Scientist: The target is polyphosphate kinase from Roseovarius: MWRCLTFLCGLIVAPAAQAHPHVFVDVTLTLETDAEGRVDGVEVTWVYDPLFTMLVLSDRGLDSDADLSLTDDEKAALLGFDLQDWPEGFDGALFAYDEDGAVTLGPAEALSVGMRDGALVTRHRRPVAALEIGAGEVLRLEPYDPYYYAALSLVQMDGLPEGCAARIVPPDKEAADARVAEMGNSDDEMFFEEAKVGVHYAFSAEVTCVGS

The starting nanobody is: DVQLVESGGGLVQAGGSLRVSCAASGRTFNIEVTGWFRQAPGKEREFVAAIILSSDTTYYADSVKGRFTISRDSAKNTVYLQMNSLKPEDTAVYYCAALRQLDPDNDDYRSYKLYWGQGTQVTVSS

Colleague: All the structures and binding outcomes here are computational predictions, not experimental measurements.

Scientist: Numbering sequentially along each chain, the first step makes Ser54Gly in the nanobody's CDR2 and Ala97Tyr in CDR3. How does it fare?

Colleague: It ranks lower than the start, which stays. Tyr97 rests against the target's Leu51, which alanine only grazed. However, Gly54 gives up serine's faint contact with target Ser58, and the nanobody's Ile52 leaves that residue too. Either mutation could be responsible.

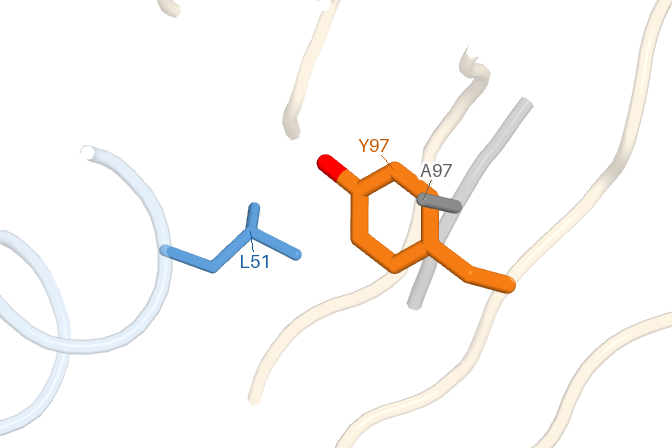
Ala97Tyr beside target Leu51, with the old side chain gray, the new one orange and target residues blue. In every panel, a dashed line is a polar contact in that particular model; the text follows the consensus of the predictions, so the two can differ.

Scientist: What about Ile52Leu in CDR2 with Leu99Trp in CDR3?

Colleague: The pair ranks about level with the start and is not kept. Leu52 holds target Ser58 and adds Met54. Trp99 retains leucine's contacts with the target's helical Leu51 and Leu55 and reaches His22, Val23, Phe52 and Tyr149 as the pose shifts. A bigger hydrophobic group seems to fit, without evident benefit.

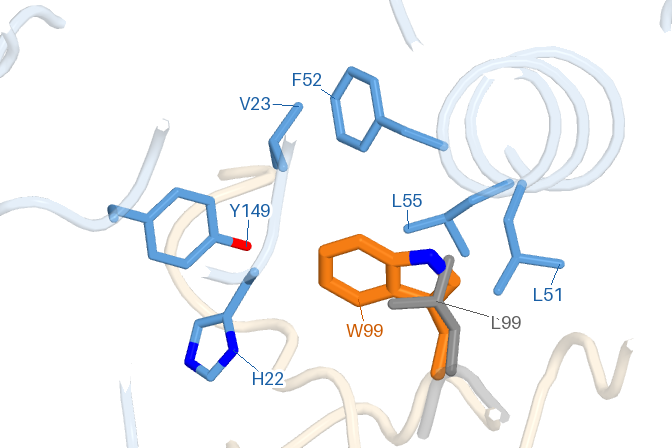
Leu99Trp among target His22, Leu51, Phe52, Leu55 and Tyr149.

Scientist: And Ser111Ile with Leu114Ile, both in CDR3?

Colleague: That is inferior by the score, so it is dropped. Ile111 lies against target Tyr149, which serine only brushed. Ile114 keeps the backbone hydrogen bond to target His22 but loses Phe24. The binder shifts: its Tyr109 leaves target Phe52, and its Arg110 trades Pro87 and Tyr149 for a salt bridge with Asp59. The lost packing may outweigh the gains.

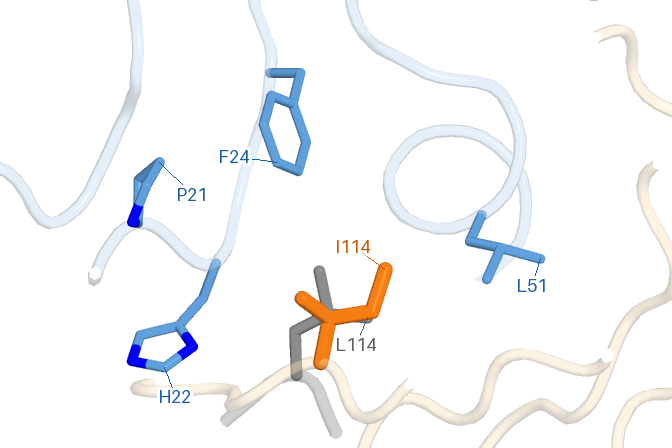
Leu114Ile near target Pro21, His22, Phe24 and Leu51.

Scientist: How do Tyr112Arg and Leu114Ser in that loop compare?

Colleague: They rank lower, and the start stands. Tyr112 lay on target Leu55 and hydrogen-bonded to Asp59 and, through its backbone, Tyr149. In a shifted pose, Arg112 keeps Leu55 and forms a salt bridge with Asp59, but its backbone bonds to His22 instead. Ser114 bonds to the backbone of target Pro21 and His22 while losing Phe24. Polar bonds may be poor compensation for the hydrophobic surface removed.

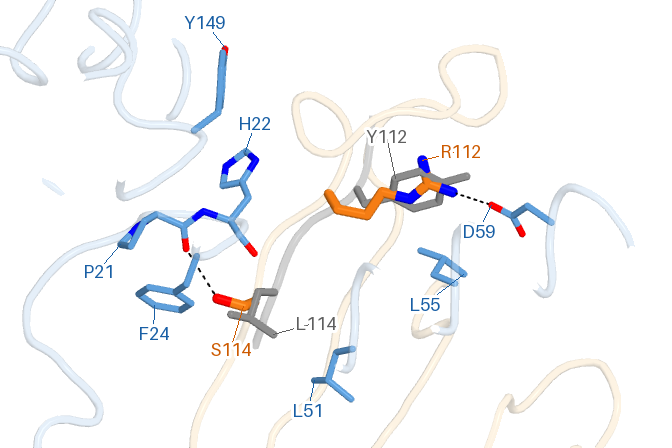
Leu114Ser and Tyr112Arg with target His22, Phe24, Leu55, Asp59 and Tyr149.

Scientist: Suppose those positions take Tyr112Thr and Leu114Asp.

Colleague: The design ranks far lower and is discarded. Thr112 still meets target Leu55 and bonds to His22, but the links to Asp59 and Tyr149 disappear. Asp114 loses Phe24 and sits near the target's Asp49. Charge repulsion and the missing aromatic ring are both plausible costs.

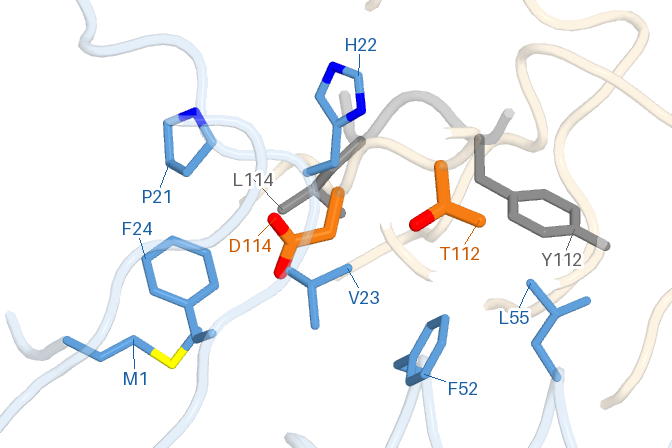
Leu114Asp and Tyr112Thr near target His22, Phe24, Phe52 and Leu55.

Scientist: What comes of Asp107Gln and Arg110Phe, also in CDR3?

Colleague: The score is essentially unchanged, and neither is carried forward. Asp107 only skimmed target Arg60, and glutamine finds no lasting partner. Arg110 lay against target Pro87 and Tyr149, whereas phenylalanine merely grazes Phe90, Asp145 and Tyr149. The binder's Tyr112 gains target Phe52, perhaps offsetting that loss.

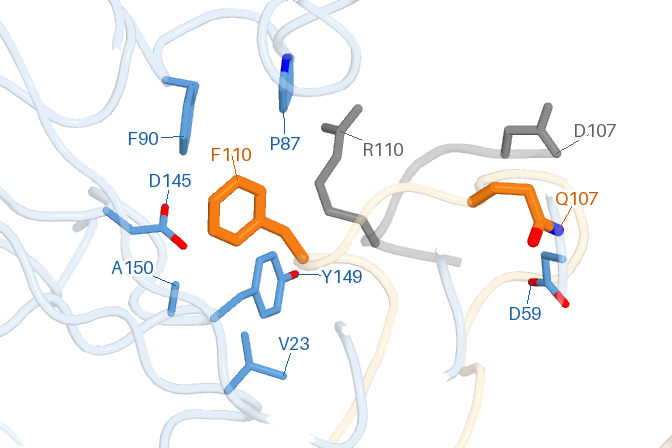
Arg110Phe and Asp107Gln with target Pro87, Phe90, Asp145 and Tyr149.

Scientist: The next step pairs Tyr59Lys in CDR2 with Leu114Ile.

Colleague: This ranks higher and becomes the best design so far. Tyr59 covered target Met54, Ala66 and Leu68 and hydrogen-bonded to Asp63. Lysine, whose long chain can pack as well as carry charge, keeps Met54 and reaches Gly118. Ile114 again holds His22 without Phe24. The pose moves, bringing the binder's Tyr112 onto target Phe52 and its Phe47 off Met54. Ile114 also appeared in a lower-ranking pair, so Lys59 may matter more, but the contacts do not clearly explain the gain.

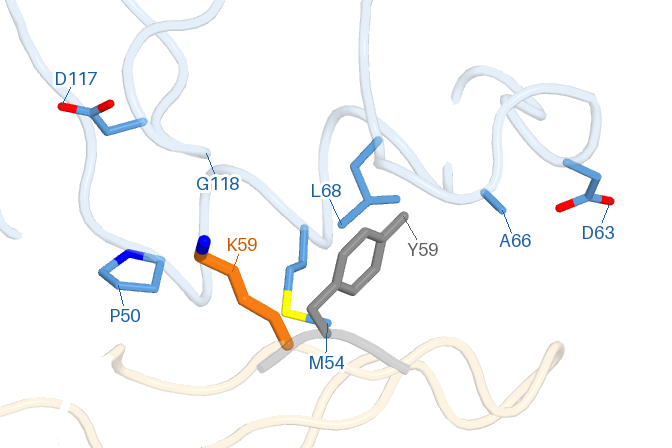
Tyr59Lys near target Met54, Asp63, Ala66, Leu68 and Gly118.

Scientist: Building on that, what do Ile51Met in CDR2 and Leu99Ile do?

Colleague: They leave the ranking about where it was and are not adopted. Either residue at binder position 51 only brushes target Met54. Ile99 covers target Leu51 and Leu55 as leucine did, fitting a similarly sized hydrophobic replacement. A new salt bridge from binder Arg110 to target Asp145 brings no clear advantage.

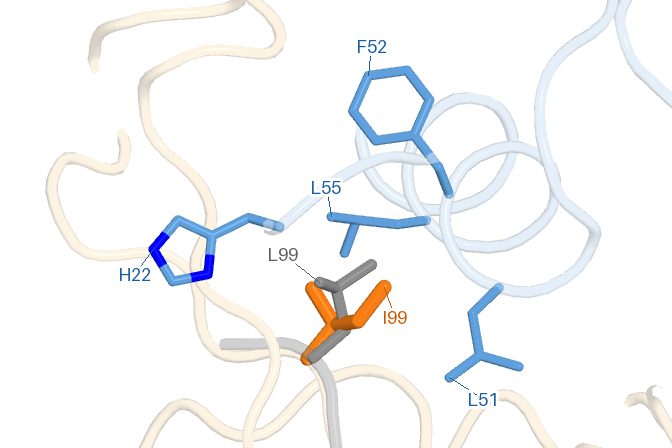
Leu99Ile beside target His22, Leu51, Phe52 and Leu55.

Scientist: And Glu32Asp in CDR1 with Thr58Val in CDR2?

Colleague: The score hardly distinguishes this from the best design so far, which stays. Aspartate, like glutamate, touches target Leu55 and holds a negative charge near Asp59. Val58 only skims target Met54 and Ala66. The interface chemistry changes very little.

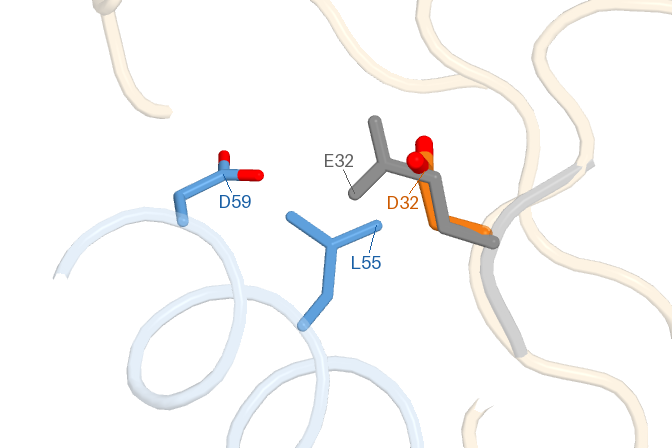
Glu32Asp beside target Leu55 and Asp59.

Scientist: How about Val33Gly in CDR1 with Leu102Ile in CDR3?

Colleague: By the score it is far inferior, and it is dropped. Val33 sat against Leu51, Met54 and Leu55 on the target's helix, which glycine hardly reaches. The binder's Ile52 and Lys59 also lose target Ser58 and Gly118. Neither residue at 102 makes steady contact, so the likelier cause is removing valine, which could leave a gap and loosen the loop.

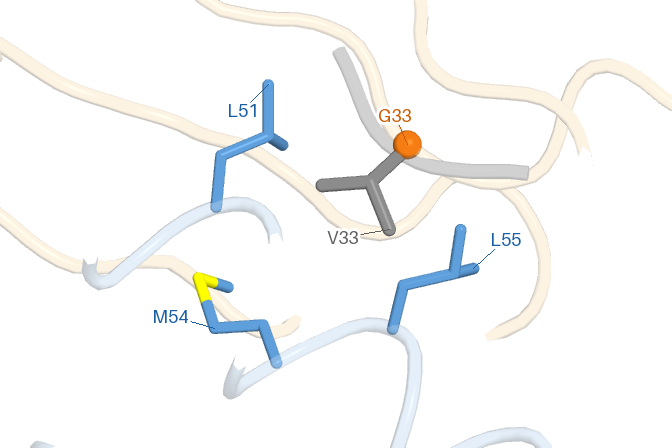
Val33Gly facing target Leu51, Met54 and Leu55.

Scientist: What happens with Glu32Tyr and, in CDR3, Lys113Arg?

Colleague: The result ranks roughly the same, so neither stays. Tyr32 keeps target Leu55 and removes the like charge near Asp59. Arg113 reproduces lysine's packing on target His22 and its salt bridge with Glu189. That suggests either basic residue serves, and that the repulsion at 32 is no major burden.

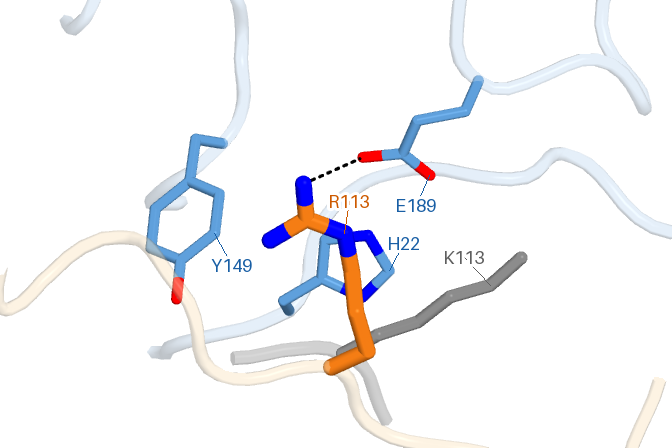
Lys113Arg with target His22, Tyr149 and Glu189.

Scientist: And the CDR3 pair Tyr109Ser and Lys113Leu?

Colleague: It also ranks about level and is set aside. Tyr109 touched target Val23, Phe52, Phe90, Tyr149 and Ala150, while serine meets only Phe81. Leu113 keeps His22 but loses the Glu189 salt bridge. The pose shifts, and binder Arg110 pairs with target Asp145. That may compensate, though the contacts do not really explain why such losses cost so little.

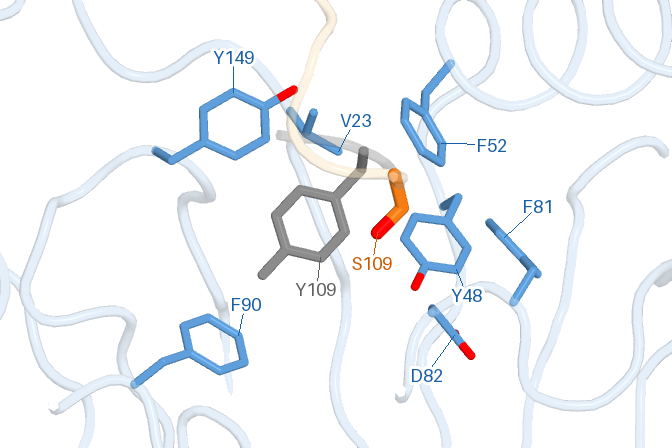
Tyr109Ser near target Val23, Phe52, Phe81, Phe90 and Tyr149.

Scientist: What if the mutations are Leu99Asp and Tyr109Asp?

Colleague: That ranks far lower and is rejected. The model cannot place the binder reliably, so there are no new contacts to interpret. Both original residues faced largely hydrophobic target surface, where burying a carboxylate is costly. Since the serine variant at 109 held level, I suspect the added charges or the loss of Leu99.

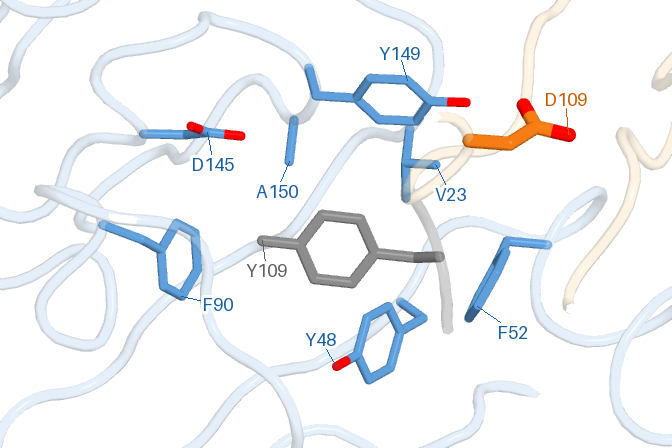
Tyr109Asp, laid onto the earlier design's pose, near target Val23, Phe52, Phe90, Asp145 and Tyr149.

Scientist: How does Lys59Phe with Leu99Lys fare?

Colleague: It is far inferior by the score, leaving the best design so far in place. Phe59 loses target Gly118 and covers Met54, Ala66 and Leu68, much as tyrosine did. Lys99 forms a salt bridge with target Asp49 but lies among Leu51, Phe52 and Leu55. The bridge may not repay burying a charge there. Hydrophobic replacements at 99 have held level and charged ones have fallen, though always alongside another mutation.

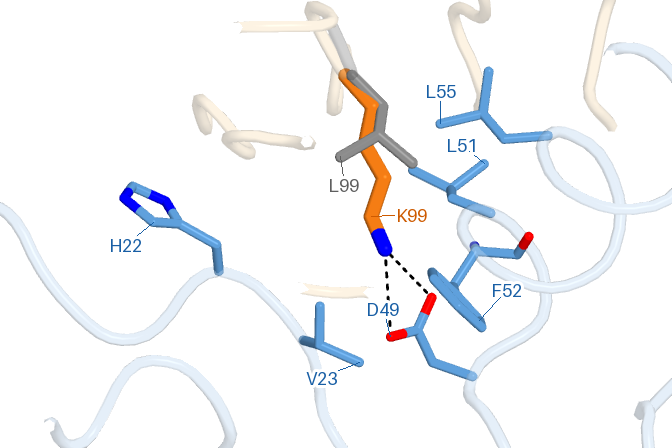
Leu99Lys among target Asp49, Leu51, Phe52 and Leu55.

Scientist: What about Arg110Tyr with Ile114Tyr?

Colleague: The pair ranks lower and is not kept. Tyr110 retains target Pro87 and Tyr149, adds Phe90, and bonds to Asp145 and Tyr149 in place of the Asp85 backbone. Tyr114 spreads from target His22 onto Val23, Phe24 and Leu51 and bonds to Asp49. Meanwhile, binder Val33 loses target Met54, and binder Asp108 nears the like-charged Asp85. Those changes might contribute, but the richer contacts offer no clear explanation.

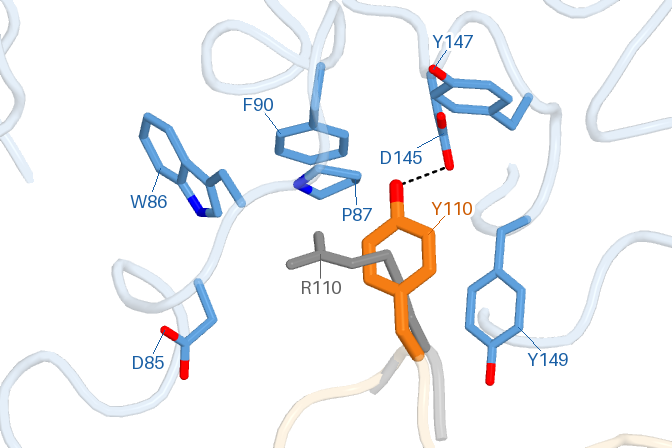
Arg110Tyr with target Asp85, Pro87, Phe90, Asp145 and Tyr149.

Scientist: And Thr57Phe in CDR2 with Leu102Ile?

Colleague: There is no real change by the score, so both are dropped. Phe57 lies against target Met54, Asp63, Ser64 and Leu68, where threonine made only glancing contact, yet this seems to add little. Ile102 still has no stable partner. Its apparent harmlessness here supports Val33Gly as the cause of the earlier fall.

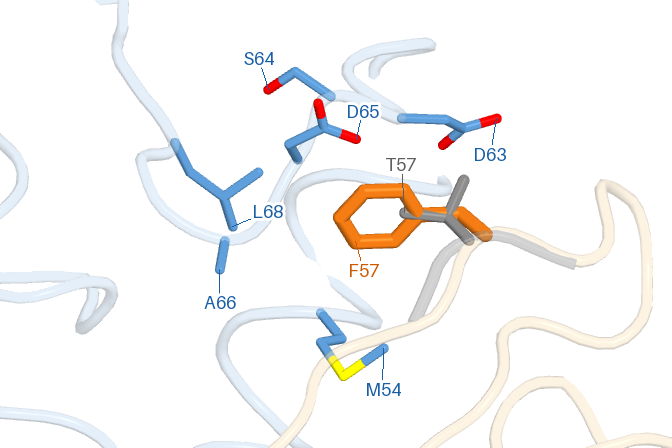
Thr57Phe beside target Met54, Asp63, Ser64 and Leu68.

Scientist: Where do Lys59Gln and Arg110Leu land?

Colleague: They rank alongside the best design so far, without replacing it. Gln59 keeps target Met54 and swaps Gly118 for Leu68. Leu110 loses the bond to target Asp85 but still covers Pro87 and Tyr149, and its backbone bonds to the latter. Positive charge appears dispensable at both positions.

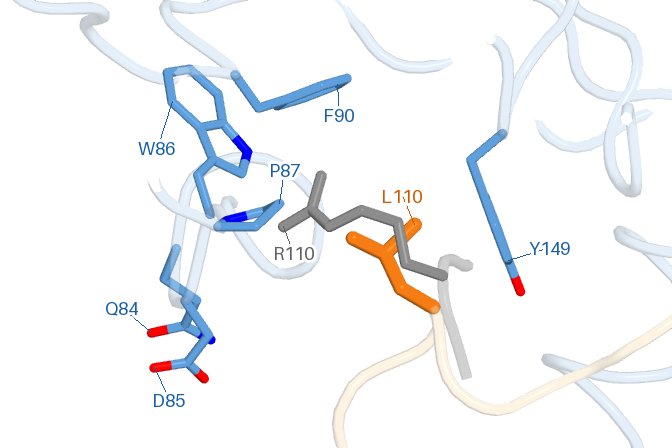
Arg110Leu near target Asp85, Pro87, Phe90 and Tyr149.

Scientist: What do Ile52Val and Tyr112Trp give?

Colleague: The design is superior by the score, and both are kept. Val52 holds target Met54 and Ser58 with a smaller side chain. Trp112 stays on Leu55, gives up Phe52 and the Asp59 hydrogen bond, and makes a backbone bond to Tyr149, as the starting tyrosine did. The binder's Glu32 and Lys59 gain hydrogen bonds to target Ser58 and the Gly118 backbone. The broad indole may suit this surface, or valine may let the neighbours settle; this step cannot separate them.

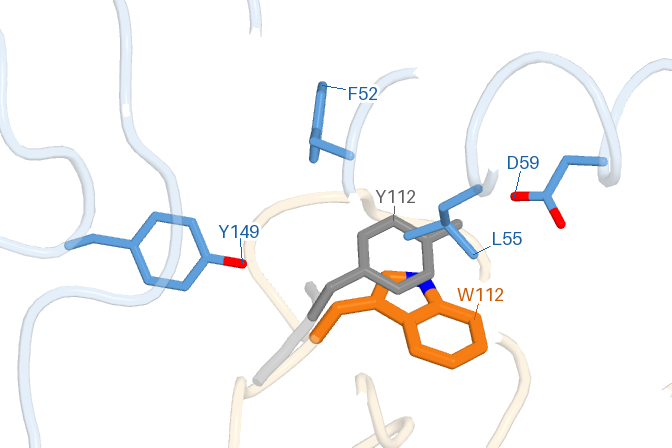
Tyr112Trp with target Phe52, Leu55, Asp59 and Tyr149.

Scientist: Which design is best overall?

Colleague: The one carrying Ile52Val, Tyr59Lys, Tyr112Trp and Leu114Ile. It ranks higher than the start and has a confidently predicted interface, though real binding is unknown. Its sequence is: DVQLVESGGGLVQAGGSLRVSCAASGRTFNIEVTGWFRQAPGKEREFVAAIVLSSDTTKYADSVKGRFTISRDSAKNTVYLQMNSLKPEDTAVYYCAALRQLDPDNDDYRSWKIYWGQGTQVTVSS

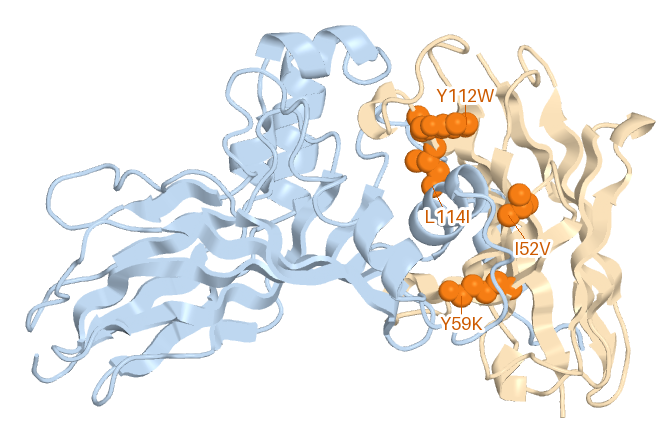
The whole final complex, with the target pale blue, the binder pale orange and side chains that differ from the start as orange spheres.

Scientist: So what does this target want from a binder?

Colleague: The predictions favor hydrophobic cover over the target's helical Leu51, Met54 and Leu55. Binder Val33 and a nonpolar residue at 99 appear central, with framework Phe37 and Phe47 and CDR2 Ala50 and Val52 packing along the same helix. They also favor an aromatic at 112 against target Leu55, and leucine or isoleucine at 114, with its backbone bonded to target His22.

Binder Lys59, or possibly glutamine, suits the stretch beside target Met54. Binder Tyr109 and Arg110 flank target Tyr149, and Lys113 pairs with Glu189, but each can be replaced in some combination without a predicted loss.

Since the mutations came in pairs, the cautions are inferences: avoid glycine at binder position 33, charge at 99, and losing the ring at 112 while making 114 small and polar, especially acidic near target Asp49. Extra contacts or salt bridges alone do not reliably improve predicted binding.